The target is a 4Fe-4S Wbl-type domain-containing protein from Corynebacterium hadale, possibly one domain of it: MMIDQALDLTWHTHAKCVRLSCPSMYDTPPGSGDKSLPVKFVRAVEACELCPVSSQCARQALAEQPIGVIMAGIPLPQGSWWAPSYRQTYSRALDRIAAGEPMHAVVVEELCAVRGRERCASIIARRALKIRRGAALLPTPIEEIEGGGNV

The starting design was a 92-residue minibinder: DDIRLDAFYNHMLFKNARSRFFRAKESKDPEERRQLLESARRRLDKGEKFLRKLEAYKGTPYGPYVRKVVDPRELENLRREHRELKRKYLGE

Co-folded model of the target and the binder:
């Protein structure tokens, strides 16, 4: 485990969170238990979607193992130790995002693929698509956006 | 722009130090605990430098922003916890 690796501070100027808001907006929302987790997943993806440096952010999260912050679309828990299955799942999600996979898809597949979280997955997919289309500012015809099957 | 980056680094470094406190409390390896607490100290030291940069803005139009993003007791609380953990786990 790399406990004292120097932080790379060269990429943070491009981070969405640095440009848009105060740092505490990216603290993991308070609360515990399963009924608060879907809200945290949706908020974390919305906060970080389209961040141009999400791969670097995910790598930093893996190296620093921070607590209680949203990094790269992942709402890291308030304590340093969560259940072993959650720890493995969060690390795998961060590895995939660090490798360049879209965070909304990674969150759906790794964090929302359990029974009872299907609504969270659909909300994340819809909101991520809306954000991507809005940020892209593409001249997409309205009927294609509203078509549903064009997802 | 520079002030938002300074606020981000201050916040991130203090969070990284706090993470190391939790990891040290959970570690069963004395050498790992020692390294985590030393790593936390370095994050607090560096975070303090960004905090001082933020405080230099208090007399400017950015003063309200500084008051919003700086908790004046946070560094003292983190330093106190660091000393307590060193005493408990390192015999200092």
């Amino acid at each position: 485990m790399m406990i004292d690796q120097a932080l790379d501070l060269t990429w943070h100027t491009h981070a969405k969170c640095v440009r848009l808001s105060c740092p505490s907006m990216y603290d993991t929302p308070p609360g515990s238990g399963d009924k608060s987790l879907p809200v945290k997943f949706v908020r974390a993806v919305e906060a970080c979607e389209l961040c141009p440096v999400s791969s670097q952010c995910a790598r930093q999260a893996l190296a620093e193992q921070p607590i209680g912050v949203i990094m790269a679309g992942i709402p890291l828990p308030q304590g340093s130790w969560w259940a072993p299955s959650y720890r493995q799942t969060y690390s795998r999600a961060l590895d995939r995002i660090a490798a360049g996979e879209p965070m909304h898809a990674v969150v759906v597949e790794e964090l929302c693929a359990v029974r009872g979280r299907e609504r969270c997955a659909s909300i994340i997919a819809r909101r991520a698509l809306k954000i991507r289309r809005g940020a892209a500012l593409l001249p997409t015809p309205i009927e294609e956006i509203e078509g549903g099957g064009n997802v | 722009d520079d002030i938002r980056l300074d606020a981000f680094y201050n916040h991130m470094l203090f969070k990284n130090a706090r993470s190391r406190f939790f990891r040290a409390k959970e570690s069963k390896d004395p050498e790992e605990r020692r390294q985590l607490l030393e790593s936390a100290r370095r994050r607090l030291d560096k975070g303090e430098k960004f905090l001082r940069k933020l405080e230099a803005y208090k007399g400017t139009p950015y003063g309200p922003y500084v008051r919003k993003v700086v908790d004046p007791r946070e560094l003292e609380n983190l330093r106190r916890e660091h000393r307590e953990l060193k005493r408990k786990y390192l015999g200092e």

Helix 1 of the binder ran from target L7, L9 and H12, past the stretch from C17 to D27, to the segment from E64 to I67 and on to S80. Helix 2 met the target's N-terminal loop around I3 and D4. All structures and binding effects described here, however plausible, were computed and not measured.

## Variant 1: Y9R

When Y9R was applied, contact with the target was predicted to strengthen. Like tyrosine, arginine on helix 1 lay against target L9 and H12 and hydrogen-bonded to the L9 backbone, though it lost the bond to H12. Binder F8 meanwhile gained contact with target S21, C22 and P23, so the benefit may have been indirect. This variant became the baseline, the design on which further replacements were made.

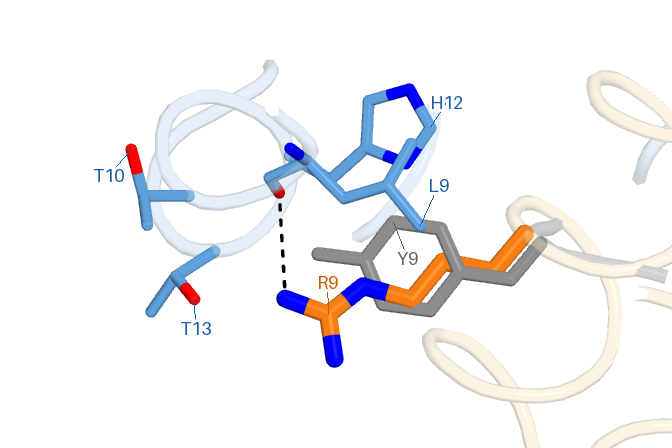
Y9R beside target L9, H12 and T13, with the old side chain gray, the new one orange and target residues blue. Here and below, any dashes link polar atoms that lie close in one sampled model; the text follows the consensus of the predictions, so the two can differ.

## Variant 2: S19M

S19M likely made a far poorer binder than the baseline. Serine on helix 1 had hydrogen-bonded to the backbone of target Q65. Methionine lay across target Q65, P66 and I67 without that bond, suggesting that added surface could not substitute for a small polar group close to the backbone.

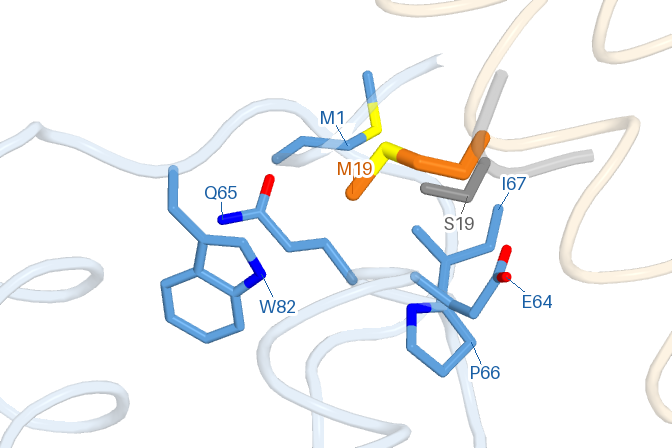
S19M beside target E64, Q65, P66 and I67.

## Variant 3: L5F

L5F was a predicted loss for binding. Leucine, early in helix 1, had touched target H12 and V18, whereas phenylalanine touched T13 and V18. Binder R9 also lost its bond to the target L9 backbone, so the larger ring may have disturbed its neighbours.

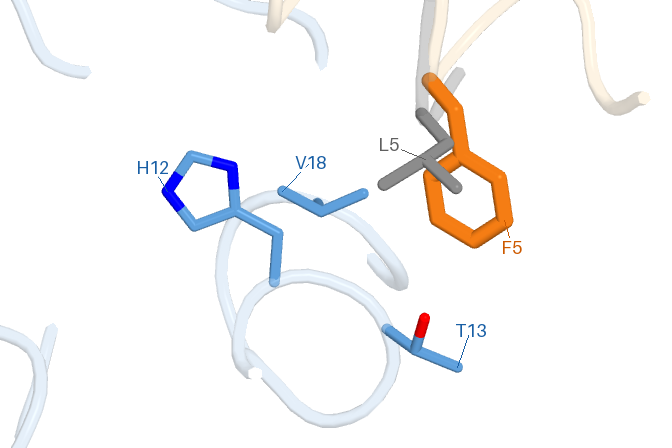
L5F beside target H12, T13 and V18.

## Variant 4: S39L

Bearing S39L, the binder was expected to bind much less strongly. On helix 2, a hydrogen bond to the target I3 backbone gave way to simple packing against I3, and binder F8 lost contact with target S21, C22 and P23. Leucine was perhaps bulky enough to shift the binder.

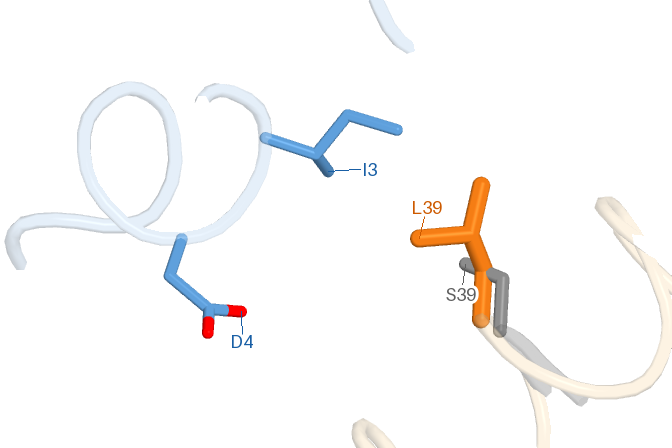
S39L beside target I3 and D4.

## Variant 5: L13S+S19A+E26D

What L13S+S19A+E26D did was reduce predicted binding. Along helix 1, position 13 lost its hydrophobic contact with target L7, position 19 its bond to the target Q65 backbone, and position 26 its bond to target S80. Any of these losses could have contributed.

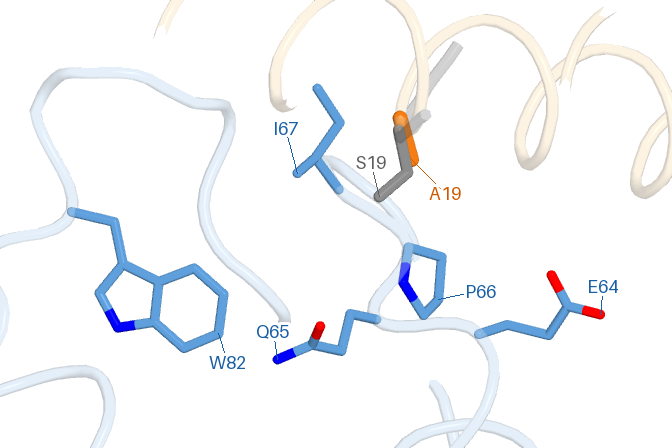
S19A beside target Q65, P66 and I67.

## Variant 6: N16A+R20M+F22Y

Modelled binding with N16A+R20M+F22Y worsened sharply. Binder N16 had hydrogen-bonded to target E64, and binder R20 had formed a salt bridge with it, but their nonpolar successors hardly reached it. Tyrosine gained a bond to the target S80 backbone and lost target W82. Releasing E64 was a plausible cause, though no replacement was tested alone.

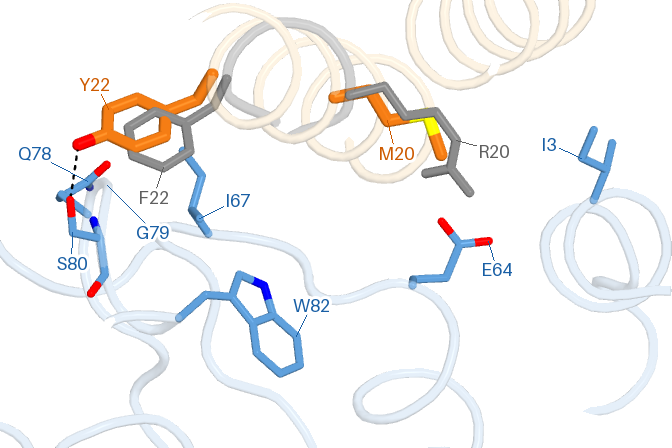
F22Y and R20M beside target E64, I67, S80 and W82.

## Variant 7: F8H

With F8H applied, the hold on the target was expected to strengthen. Phenylalanine on helix 1 had nestled among target C17, V18, S21, C22, P23 and Y26. Histidine kept most of this packing and added hydrogen bonds to the backbones of C17 and S21, so a ring with polar nitrogens apparently suited the pocket. F8H joined the baseline.

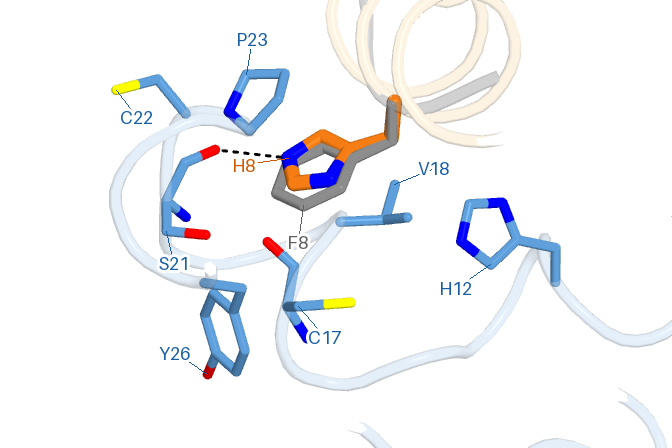
F8H among target C17, V18, S21, C22 and P23.

## Variant 8: N16F+S39T+V69I

N16F+S39T+V69I likely made a better binder than the baseline. Asparagine had engaged only target E64, while phenylalanine gave up that hydrogen bond and spread over target Q60, E64, P66 and M71. Binder T39 and I69, on helices 2 and 3, made no lasting contact. The ring's broader packing was a reasonable but unisolated explanation, and all three replacements were kept.

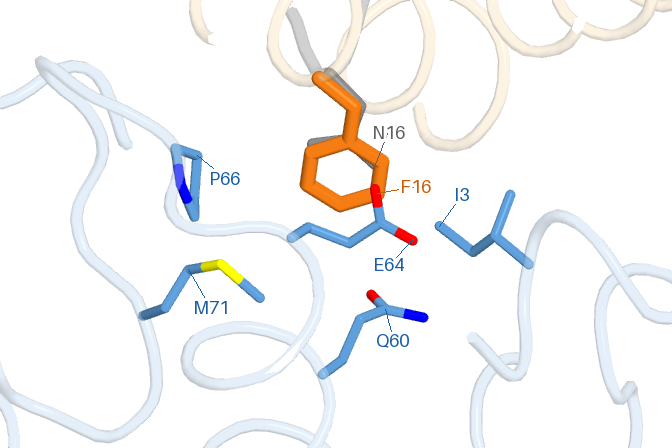
N16F beside target Q60, E64, P66 and M71.

## Variant 9: R18Q+A40G+D71S

R18Q+A40G+D71S was a computed gain for binding. Binder Q18 on helix 1 only grazed target I67, and positions 40 (helix 2) and 71 (a loop) had no persistent contact before or after. The contacts did not explain the gain. All three replacements entered the baseline.

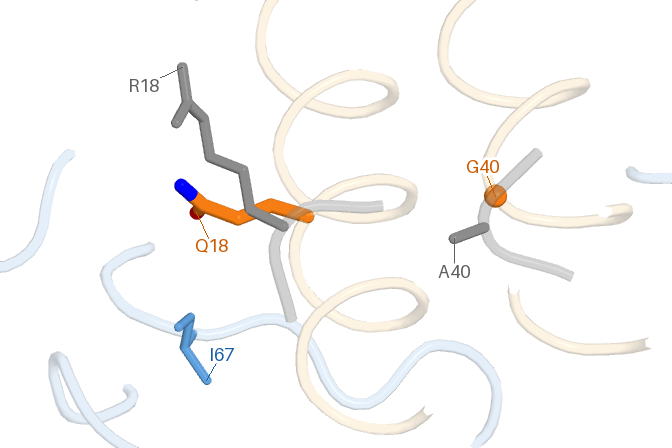
R18Q and A40G, shown with target I67.

## Variant 10: F16S

Bearing F16S, the binder was predicted to bind less strongly. Serine restored a hydrogen bond to target E64 but gave up the ring's packing on Q60, E64, P66 and M71. This single replacement suggested that covering the patch was worth more than the bond.

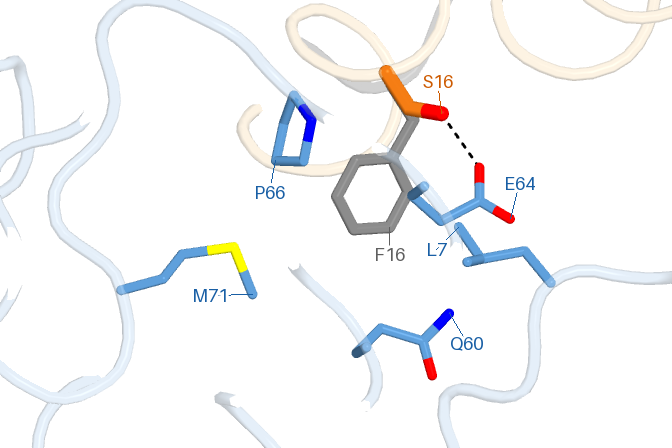
F16S beside target Q60, E64, P66 and M71.

## Variant 11: H8N+H11N+R79V

What H8N+H11N+R79V did, in essence, was lower modelled binding. Both asparagines touched only target P23. Position 8 lost its bonds to the target C17 and S21 backbones, and position 11 its bond to target D27, while position 79 on helix 4 stayed off the interface. The smaller amides seemed unable to stand in for the rings.

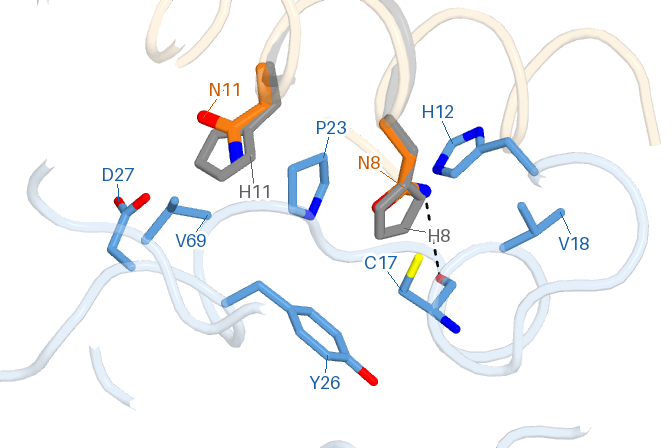
H8N and H11N beside target C17, P23, Y26 and D27.

## Variant 12: E32D+L36G+K46Q

Predicted binding with E32D+L36G+K46Q held. On helix 2, positions 32 and 36 had no stable contact either way. Where lysine had brushed target L7, glutamine rested on A6 and L7 and bonded to the L7 backbone. The set brought no net benefit and was not kept.

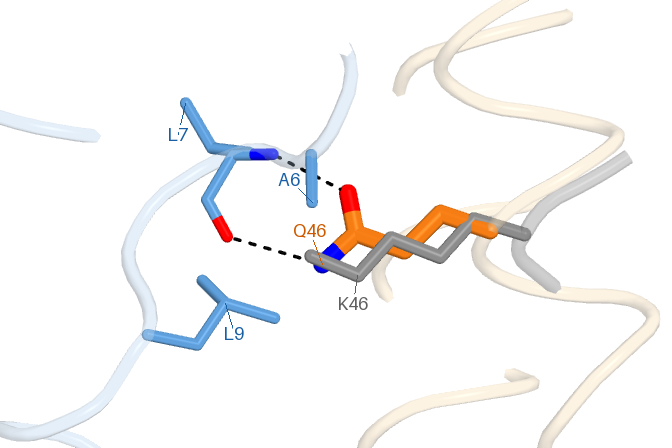
K46Q beside target A6, L7 and L9.

## Variant 13: L13R

When L13R was applied, contact with the target was predicted to weaken. Leucine had rested against target L9, whereas arginine only skimmed target L7. A charged side chain was probably a poor match for these two leucines.

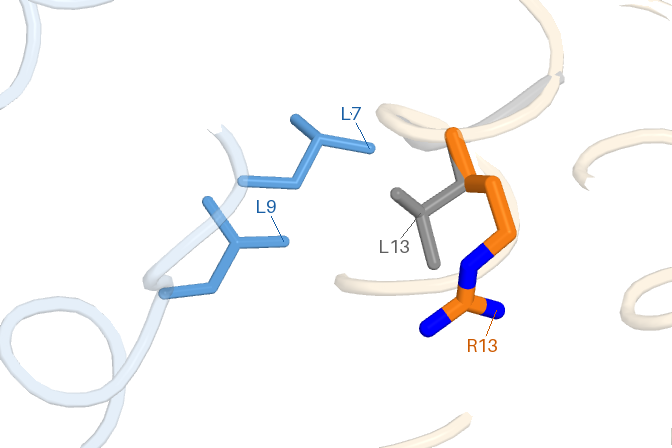
L13R beside target L7 and L9.

## Variant 14: E26L

E26L left the binder likely on par with the baseline. Glutamate had lightly touched target S80 and W82, and leucine just reached S80, as might be expected at the rim of an interface. Glutamate stayed.

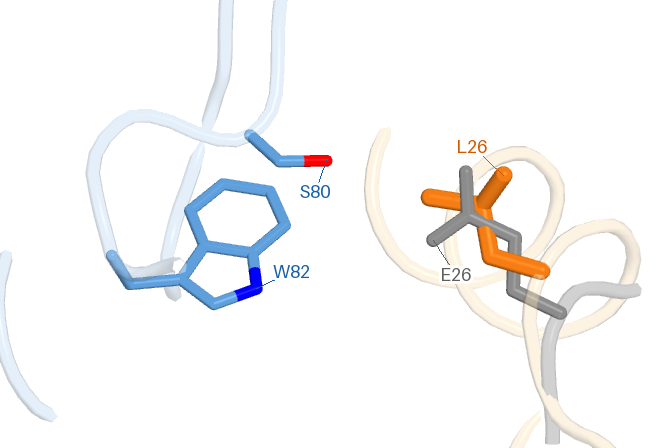
E26L beside target S80 and W82.

## Variant 15: H8Y+S19W+R23W

H8Y+S19W+R23W was a large predicted loss for binding. Tyrosine lacked histidine's bonds to the target C17 and S21 backbones. Binder W19 added packing and kept the bond to target Q65, but lost the one to E64. Binder W23 gave up arginine's bonds to both residues. Together, the larger rings appeared to cost more in hydrogen bonds than they returned in packing.

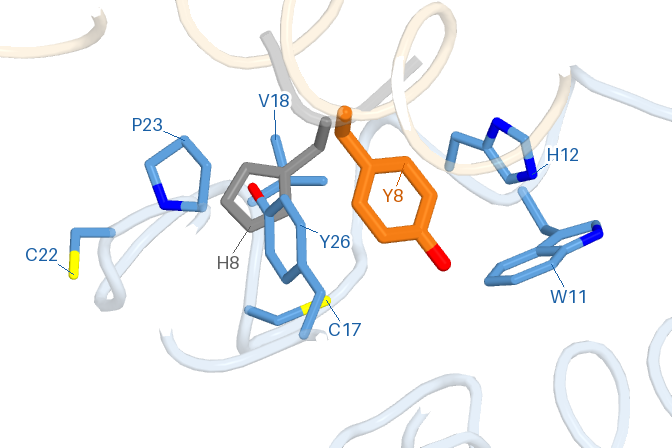
H8Y among target H12, C17, V18 and Y26.

## Variant 16: Q18R

Bearing Q18R, the binder was expected to bind with about unchanged strength. Restoring arginine turned a glancing contact with target I67 into a backbone hydrogen bond. The flat result hinted that variant 9 owed its gain more to A40G, D71S or both. Glutamine stayed.

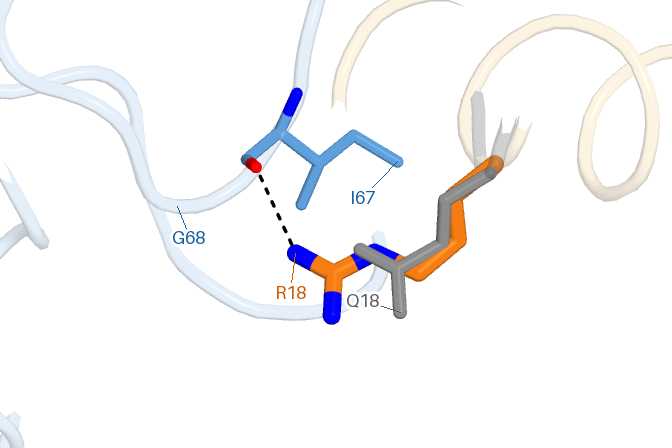
Q18R beside target I67 and G68.

## Variant 17: Q18N+S19D+K46M

What Q18N+S19D+K46M did was cut computed binding severely. Binder N18 made no lasting contact, and binder M46 only grazed target L7 and L9. Aspartate touched target P66 but lost serine's bonds to the E64 and Q65 backbones. A carboxylate cannot donate hydrogen bonds and may have been repelled by E64, though its effect was not isolated.

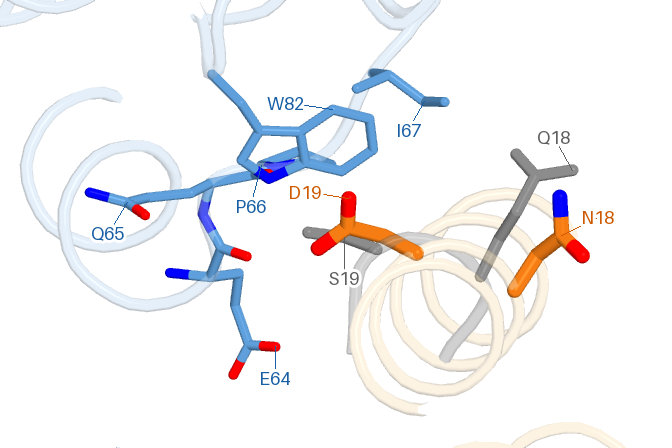
S19D and Q18N beside target E64, Q65, P66 and I67.

## Variant 18: R4Y+L13F+L36E

Predicted binding with R4Y+L13F+L36E worsened. Tyrosine at the start of helix 1 kept contact with target V18 but lost target R19 and the bond to the S21 backbone. Binder F13 reached target L7 as well as L9, and binder E36 made no regular contact. The lost bond may have mattered, but the three effects could not be separated.

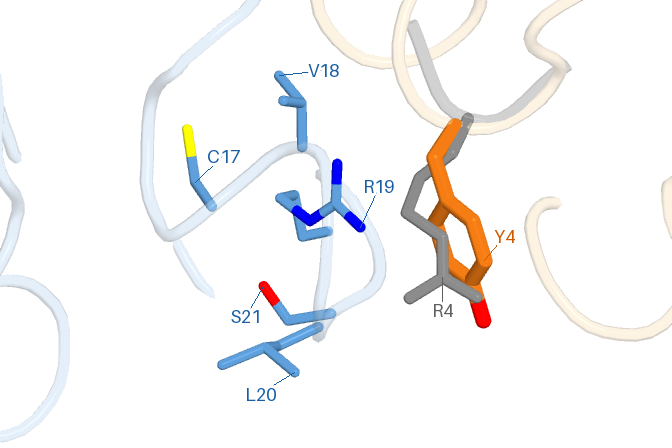
R4Y beside target V18, R19 and S21.

## The final design and what the target wants

The best design was variant 9: DDIRLDAHRNHMLFKFAQSRFFRAKESKDPEERRQLLETGRRRLDKGEKFLRKLEAYKGTPYGPYVRKIVSPRELENLRREHRELKRKYLGE

It carried Y9R+F8H+N16F+S39T+V69I+R18Q+A40G+D71S and was predicted to bind far better than the start, with a confidently modelled interface.

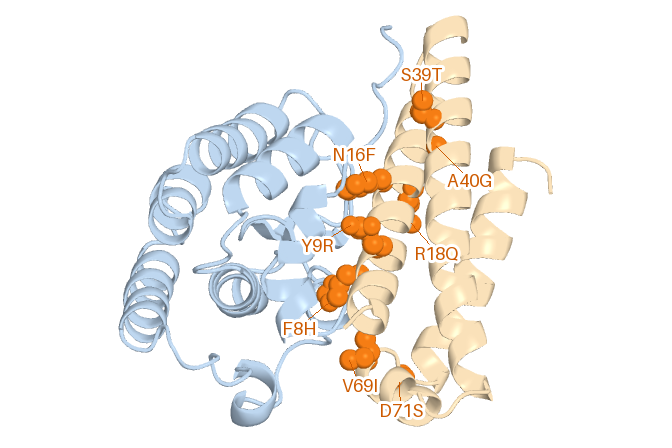
The final complex, with the target pale blue, the binder pale orange and side chains that differ from the start as orange spheres.

The predictions favored an interface carried by helix 1. At binder position 8 they preferred histidine, which packed while bonding to the target C17 and S21 backbones, and at 9 arginine. They favored leucine at 5 against target V18, leucine at 13 against target L9, and phenylalanine at 16 across target Q60, E64, P66 and M71. At 19, a small hydrogen-bonding serine fared best, as every variant that replaced it did worse.

Polar contacts surrounded this core, though they were not tested singly. Binder H11 and K15 engaged target D27, binder R20 and R43 paired with target D4 and E64, and binder R4 and R23 bonded to the target backbone.

The predictions argued against a bulky ring at binder position 5, positive charge at 13, a small side chain at 16 and leucine at 39, where threonine was tolerated. Positions 18, 26, 32, 36 and 46 each accepted some change, but the extra hydrogen bonds at 18 and 46 came with no predicted gain.